# Side-chain replacements in a nanobody against (S)-ureidoglycine aminohydrolase cupin domain-containing protein

The target is the (S)-ureidoglycine aminohydrolase cupin domain-containing protein from Mycobacteriales.

Target sequence: MTHIPAPAEMEPTPIVGATILSGEPKAAGSILYSTPDGRGTVGLFSCTPGKFRFTLEAEEFTHLLAGHIVIETDAGETIDATAGDTYILPAGQSMLIDIRETITDVYLSWSDA

Starting nanobody, numbered sequentially along the chain: EVQLVESGGGLVQTGGSLRLSCTASGSILRFRAMGWYRQVPGTQYELVAGITRRGKIKYEDSVKGRFTISRDNAKNTLYLQMNSLKPEDTGMYYCAGSVRWFVADSWGQGTQVTVSS

Co-folded model of the target and the binder:
Amino acid sequence: MTHIPAPAEMEPTPIVGATILSGEPKAAGSILYSTPDGRGTVGLFSCTPGKFRFTLEAEEFTHLLAGHIVIETDAGETIDATAGDTYILPAGQSMLIDIRETITDVYLSWSDA
Amino acid sequence: EVQLVESGGGLVQTGGSLRLSCTASGSILRFRAMGWYRQVPGTQYELVAGITRRGKIKYEDSVKGRFTISRDNAKNTLYLQMNSLKPEDTGMYYCAGSVRWFVADSWGQGTQVTVSS
Repeated sequence: MTHIPAPAEMEPTPIVGATILSGEPKAAGSILYSTPDGRGTVGLFSCTPGKFRFTLEAEEFTHLLAGHIVIETDAGETIDATAGDTYILPAGQSMLIDIRETITDVYLSWSDA
Repeated sequence: EVQLVESGGGLVQTGGSLRLSCTASGSILRFRAMGWYRQVPGTQYELVAGITRRGKIKYEDSVKGRFTISRDNAKNTLYLQMNSLKPEDTGMYYCAGSVRWFVADSWGQGTQVTVSS
């Protein structure tokens, strides 16, 4: 049994794995739980406005706590999400991410291997 | 909290080789991607080579065919074999691991690589 009291602290993390297209996004996060085999991770994340592209390596459940984000996949799918929205992102697709207002979210990611 | 420590840098002549190591204080299986980055002072970090947890590898164009990234999950270690080194490969090399998306959730202190003419 694991209890994660709010608010949880997040540490700033540099953006190094994405192509930044506009803005100066600043990210922060906290890993709250990882499965023993490393296949599943629960965490907190925030990121200030900016636009960037990257490829998602694992399927991901996200519940947005604050902010405004627009995501477009190479498959042509689009989400436009604000606080309270929940979405699942597929692994393996390149994504264009447009953070319009600083986001804070909780996420669960998982992979088969 | 996983900490990353780089080693294996040094001074080497053009055409020489170095092998960088990045040892983690815990399981590297938590990272969705790991990579080697380099920085020439006053510039942005440049991805040199990356490897995802599933084994997909990406190299920066200027190092393709010369550098090889690999990992040993049992030893919680990421490697970069650098062959045929050139003066333009000079820089501070950092190991980083990403748990989510495009950001380095763990980042080492760096190891210096200097390639002389």

All structures and binding outcomes here are computed predictions, not measurements.

## p.Gly55Asp

Against the target, the p.Gly55Asp mutant is predicted to perform on a par with the running best, which for now is the starting nanobody. This CDR2 position makes no lasting target contact as glycine or aspartate, so the added charge has no evident partner. Gly55 stays.

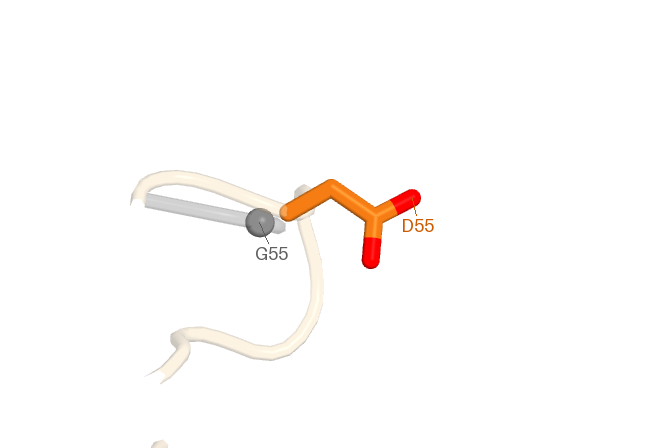
The site of p.Gly55Asp, with the old side chain in gray and the new in orange; target residues, blue in these close-ups, are too distant to appear. These views use one predicted model apiece and draw its polar contacts as dashes; the text follows the consensus of the predictions, so the two can differ.

## p.Phe102Tyr

The modelled consequence of p.Phe102Tyr, in CDR3, is a gain in binding. Phenylalanine lies against the target's Ile15, Ala18, Cys47 and Phe52. Tyrosine instead meets target Gly17 and Phe54 and hydrogen-bonds to Glu57, while its backbone pairs with those of Val16 and Gly17. The binder's Ala104 also reaches target Val16.

The benefit may come from this reseating of the loop as much as from the new hydroxyl. The mutant becomes the running best.

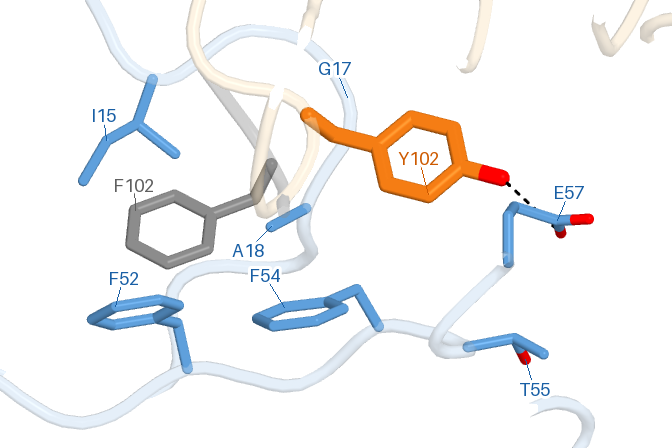
The site of p.Phe102Tyr, with target Ile15, Gly17, Ala18, Phe52, Phe54, Thr55 and Glu57.

## p.Trp101Gly

Predicted affinity after p.Trp101Gly stands above that of the running best. The CDR3 tryptophan nestles among target Phe45, Phe52, Phe54, Ile69 and Ile97 and hydrogen-bonds to Glu60, whereas glycine only grazes Thr55 and Glu57. Elsewhere, the binder's Arg30 gains contact with target Ser34, and its Arg32 with Glu57 and Ser109, although Arg32, Thr52 and Arg100 also give up some contacts.

Losing so much hydrophobic contact would normally be costly. However, the binder's Tyr102 now lies against target Phe45, Phe52, Phe54 and Leu56, suggesting that a small, flexible residue at 101 lets its neighbor take over the patch. Gly101 is carried forward.

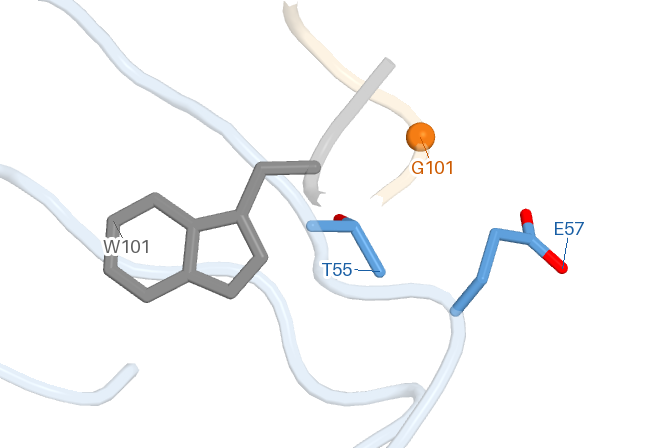
The site of p.Trp101Gly near target Thr55 and Glu57, with the old binder laid onto the new pose.

## p.Arg54Lys

If p.Arg54Lys is tested, it is expected to come out level with the running best. This CDR2 arginine only brushes the target's Ser111, Asp112 and Ala113, and lysine just skims Ala113. Swapping positive side chains at the rim seems to matter little, and Arg54 remains.

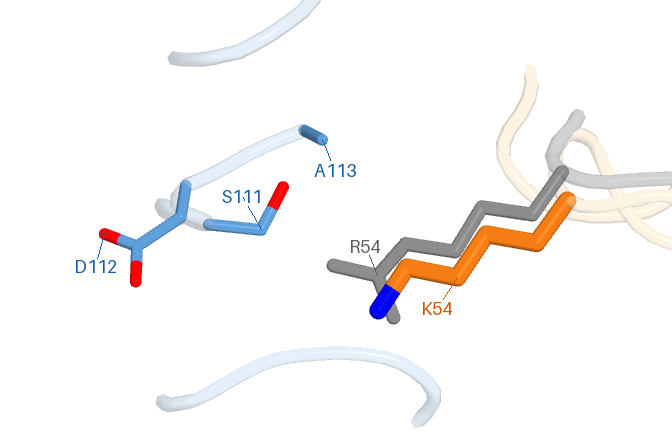
The site of p.Arg54Lys, with target Ser111, Asp112 and Ala113.

## p.Leu29Ile and p.Tyr102Phe

Together, p.Leu29Ile in CDR1 and p.Tyr102Phe in CDR3 are predicted to favor binding relative to the running best. Leu29 hovers at the edge of target Pro36, Asp37 and Gly38, while isoleucine settles against Asp37. Phe102 keeps the tyrosine's backbone hydrogen bond to target Val16 and its contacts with Phe45, Phe52, Phe54 and Leu56.

The earlier hydrogen bond to target Glu57 is already absent once Gly101 is in place, so a plain ring may now suit these greasy surroundings. Neither replacement can be credited alone, and both are carried forward.

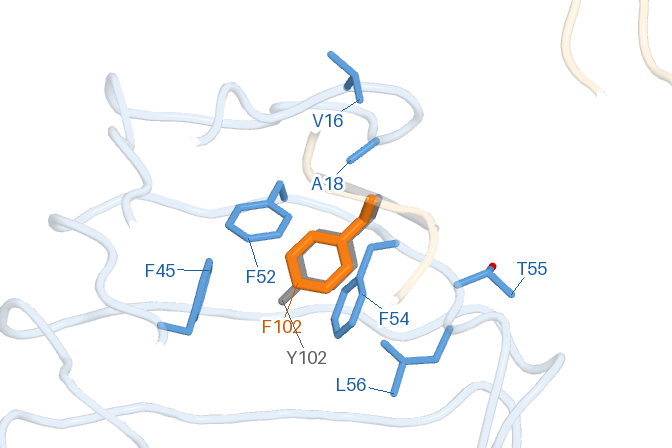
The site of p.Tyr102Phe, with target Val16, Ala18, Phe45, Phe52, Phe54, Thr55 and Leu56.

## p.Gly101Asn

In the model, p.Gly101Asn seems strongly unfavorable to binding when placed in the running best. Glycine makes only glancing contact with target Glu57, and the asparagine mutant yields no reliable binding pose. The loop may need glycine's small size or backbone freedom in this arrangement, though no contacts are available to confirm it. Gly101 stays.

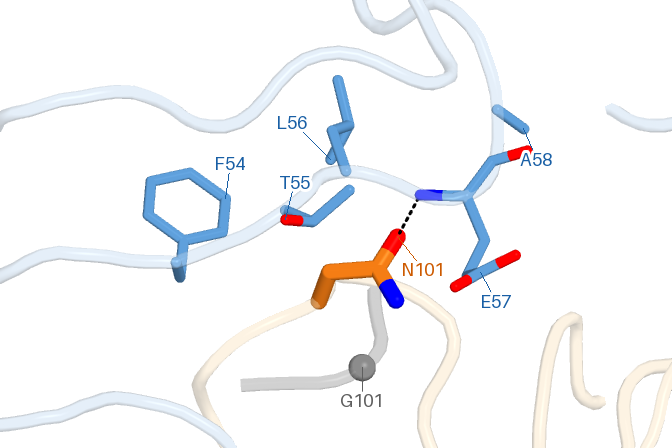
The site of p.Gly101Asn, with target residues Phe54 through Ala58.

## p.Arg100Val and p.Phe102Trp

The mutant combining p.Arg100Val and p.Phe102Trp is predicted to perform far worse than the running best. In CDR3, Arg100 forms a salt bridge with target Glu60, lies against Phe45 and Tyr107, and pairs its backbone with that of Glu57. Valine cannot supply the charge, and tryptophan may be too bulky for the space Phe102 fills. The mutant cannot be placed on the target with confidence, and either replacement could be responsible. Both are dropped.

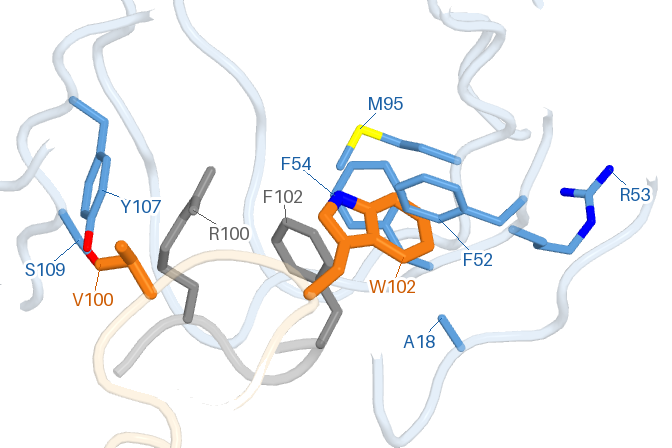
The sites of p.Arg100Val and p.Phe102Trp, with the mutant laid onto the earlier pose near target Ala18, Phe52, Phe54, Tyr107 and Ser109.

## p.Phe102Asp

For p.Phe102Asp, the computed effect on complex formation is a large loss. No dependable pose emerges. Aspartate removes the ring that rests among target Phe45, Phe52, Phe54 and Leu56 and offers that patch a charge, which is probably costly to bury. Phe102 is retained.

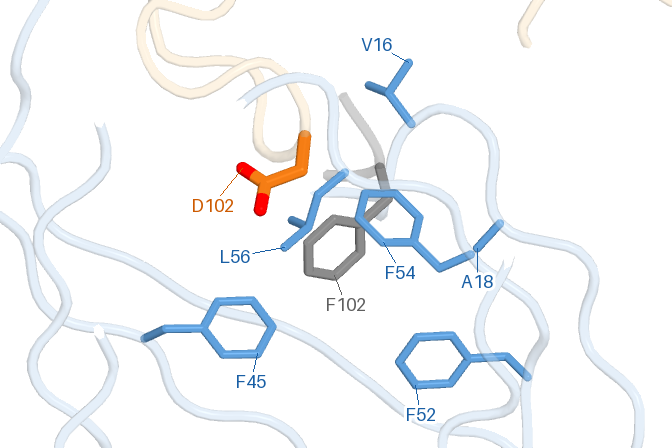
The site of p.Phe102Asp, with target Val16, Ala18, Phe45, Phe52, Phe54 and Leu56.

## p.Ile57Leu

Modelled affinity after p.Ile57Leu is about level with that of the running best. Neither side chain at this CDR2 position engages the target consistently, so moving a methyl branch has little to affect. The binder keeps Ile57.

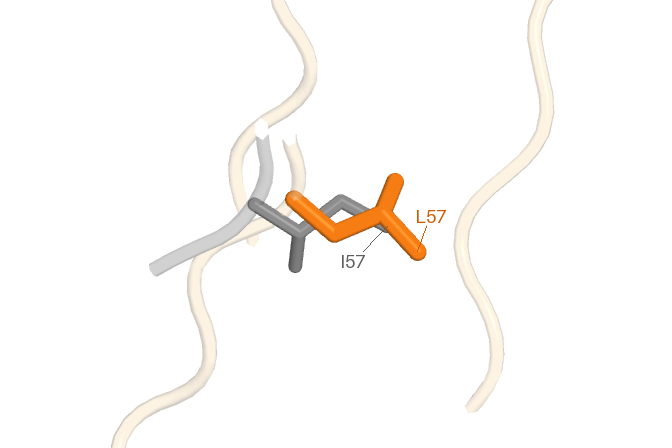
The site of p.Ile57Leu, with no target residue close enough to be drawn.

## p.Arg32Tyr and p.Arg100Ser

A mutant carrying p.Arg32Tyr and p.Arg100Ser is expected to fall far behind the running best. In CDR1, Arg32 hydrogen-bonds to the target's Arg39 backbone, Ser109 and Ser111, and lies along Glu57 and Ala58. Tyrosine is unlikely to reproduce that network, and serine at 100 has neither the reach nor the charge for a salt bridge to target Glu60. With no trustworthy pose, the damage cannot be divided between them. Both arginines stay.

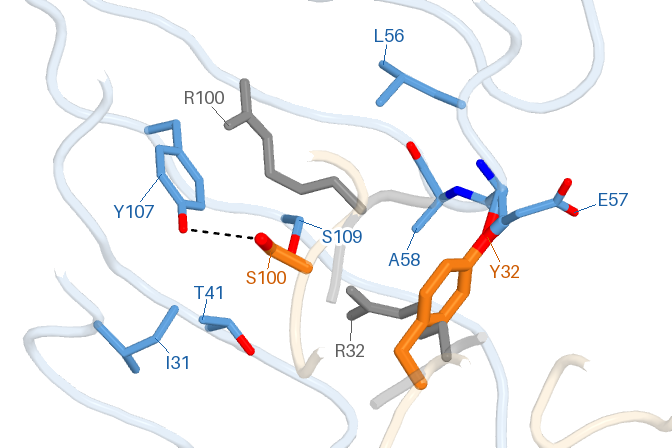
The sites of p.Arg32Tyr and p.Arg100Ser, with target Ile31, Thr41, Leu56, Glu57, Ala58, Tyr107 and Ser109.

## p.Val99Leu and p.Asp105Gln

Within CDR3, p.Val99Leu and p.Asp105Gln together are predicted to strongly disfavor binding. Val99 sits against target Ile31 and Thr41, and the binder's Asp105 also meets Ile31. The mutant finds no convincing pose. Longer side chains may crowd this spot, or losing the charge may unsettle the loop, but the cause is unresolved. Neither replacement is kept.

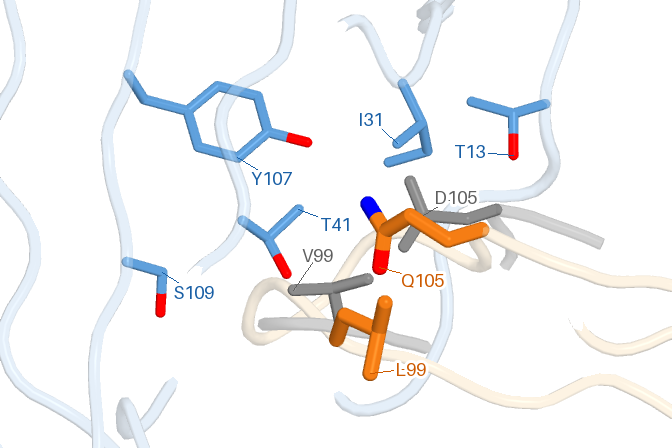
The sites of p.Val99Leu and p.Asp105Gln, with target Thr13, Ile31, Thr41, Tyr107 and Ser109.

## p.Phe102Ile

Placed in the running best, p.Phe102Ile appears very unfavorable to predicted binding. Isoleucine keeps the backbone bond to target Val16, adds one to Gly17, and still meets Phe54 and Leu56, but it no longer reaches Phe45 or Phe52. The binder's Val103 picks up target Pro14, while its Arg100 loses the backbone bond to Glu57.

Hydrophobicity alone seems insufficient, as a short, branched side chain covers less of the patch than a flat ring. Phe102 stays.

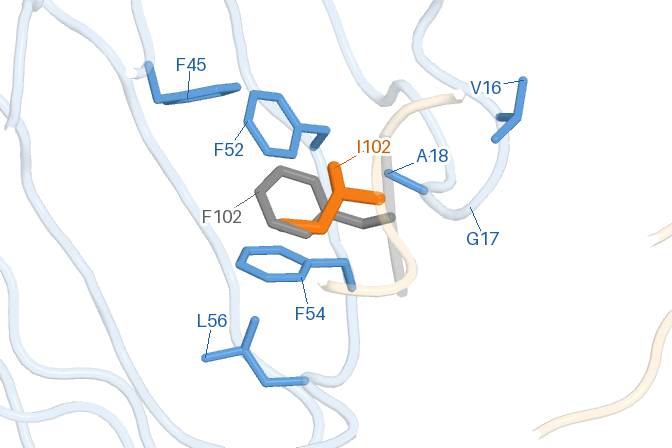
The site of p.Phe102Ile, with target Val16, Gly17, Ala18, Phe45, Phe52, Phe54 and Leu56.

## p.Arg100Lys and p.Phe102Leu

With p.Arg100Lys and p.Phe102Leu, the nanobody is predicted to perform much worse than the running best. Lysine preserves the contacts with target Glu60 and Tyr107 but loses Phe45 and the backbone bond to Glu57. Leucine keeps the phenylalanine's partners except target Leu56.

The whole pose shifts. The binder's Ala33 and Tyr37 gain contacts with target Val16 and Pro14, respectively, while its Ile29, Arg30 and Arg32 lose their links to Asp37, Ser34 and the Arg39 backbone. These conservative swaps in CDR3 appear, jointly, to loosen CDR1, and both are discarded.

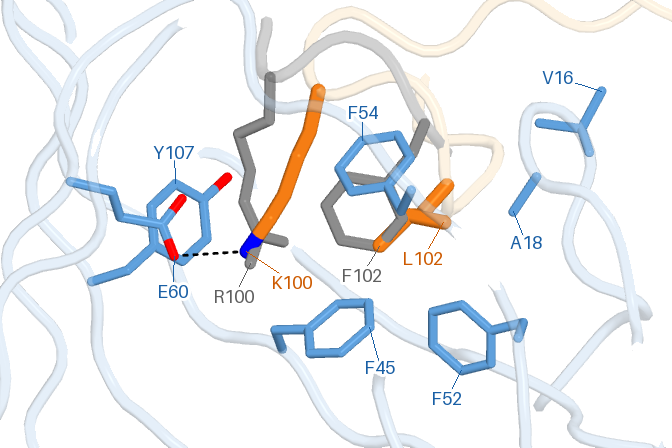
The sites of p.Arg100Lys and p.Phe102Leu, with target Val16, Ala18, Phe45, Phe52, Phe54, Glu60 and Tyr107.

## p.Arg30Lys and p.Val103Ile

Combining p.Arg30Lys and p.Val103Ile makes no appreciable difference to modelled binding. In CDR1, lysine keeps the arginine's contact with target Ser34 and adds Ile31. In CDR3, isoleucine keeps the valine's contacts with target Thr13, Ile15 and Phe45 and adds Pro14. The pair seems tolerated, but the extra contacts bring no evident advantage, and the running best is unchanged.

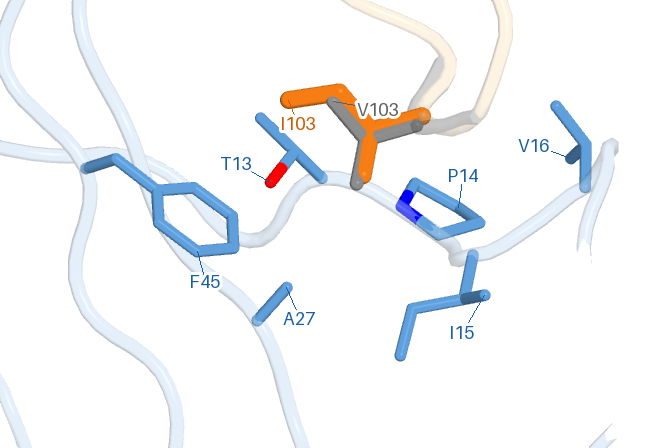
The site of p.Val103Ile, with target residues Thr13 through Val16, Ala27 and Phe45.

## p.Gly101Glu and p.Val103Ile

Computed affinity after p.Gly101Glu and p.Val103Ile stands far below that of the running best. Glutamate presses against target Glu57, bringing negative charges together, while isoleucine meets the same partners as valine. The binder's Arg100 loses its backbone bond to Glu57, and its Arg32 loses both the Glu57 contact and the hydrogen bond to Ser111. Its Ala104 gains a backbone hydrogen bond to target Thr13.

Glu101 is the likelier culprit, given the repulsion and the tolerance of Ile103 alongside Lys30, although it is not tried alone. Neither replacement is adopted.

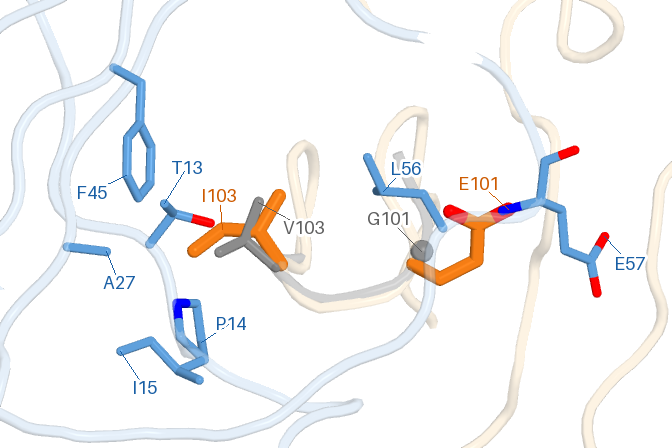
The sites of p.Gly101Glu and p.Val103Ile, with target Thr13, Pro14, Ile15, Ala27, Phe45, Leu56 and Glu57.

## p.Ala33Pro

If tested, p.Ala33Pro should, by prediction, come out far behind the running best. Ala33 in CDR1 scarcely reaches target Glu57, so its contacts do not explain why the mutant lacks a credible pose. Proline restricts the backbone and removes its amide hydrogen, which might distort the binder beside Arg32. Ala33 stays.

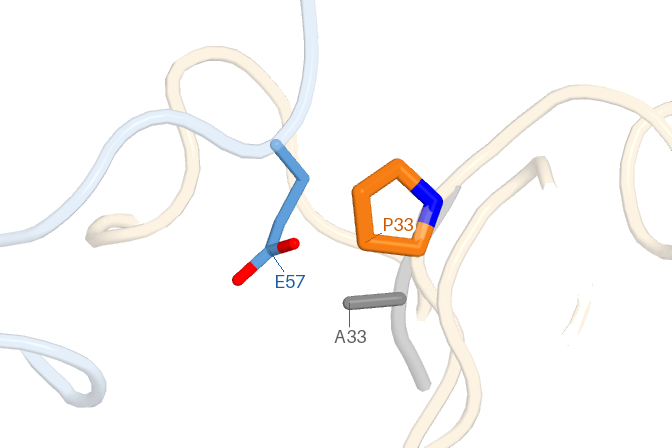
The site of p.Ala33Pro, with target Glu57.

## The resulting nanobody

The best design overall carries p.Leu29Ile and p.Trp101Gly, with position 102 back at its original phenylalanine. It is predicted to bind far better than the starting nanobody, and confidence in its modelled interface is moderate.

Final sequence: EVQLVESGGGLVQTGGSLRLSCTASGSIIRFRAMGWYRQVPGTQYELVAGITRRGKIKYEDSVKGRFTISRDNAKNTLYLQMNSLKPEDTGMYYCAGSVRGFVADSWGQGTQVTVSS

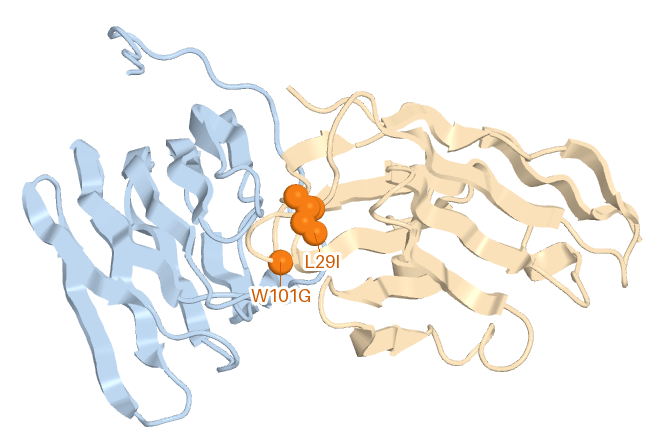
The whole final complex, with the target in pale blue, the binder in pale orange and the side chains that differ from the start as orange spheres.

## What this target wants from a binder

The predictions favor an aromatic ring at binder position 102, covering target Phe45, Phe52, Phe54 and Leu56 while the backbone bonds to Val16. Phenylalanine and tyrosine both serve, and glycine does best of the residues tried next door at 101. Small hydrophobic side chains flank them, with Val99 against target Ile31 and Thr41, and valine or isoleucine at 103 against Thr13, Ile15 and Phe45.

The modelled polar anchors are the binder's Arg100, paired with target Glu60, and its Arg32, bonded to the Arg39 backbone, Ser109 and Ser111. Both look worth keeping, though neither is replaced alone. Ile29, against target Asp37, belongs to a favorable pair of replacements, while binder positions 54, 55 and 57 seem indifferent to the changes tried.

The predictions argue against aspartate or isoleucine at 102, asparagine at 101 and proline at 33, and probably against any negative charge at 101 facing target Glu57.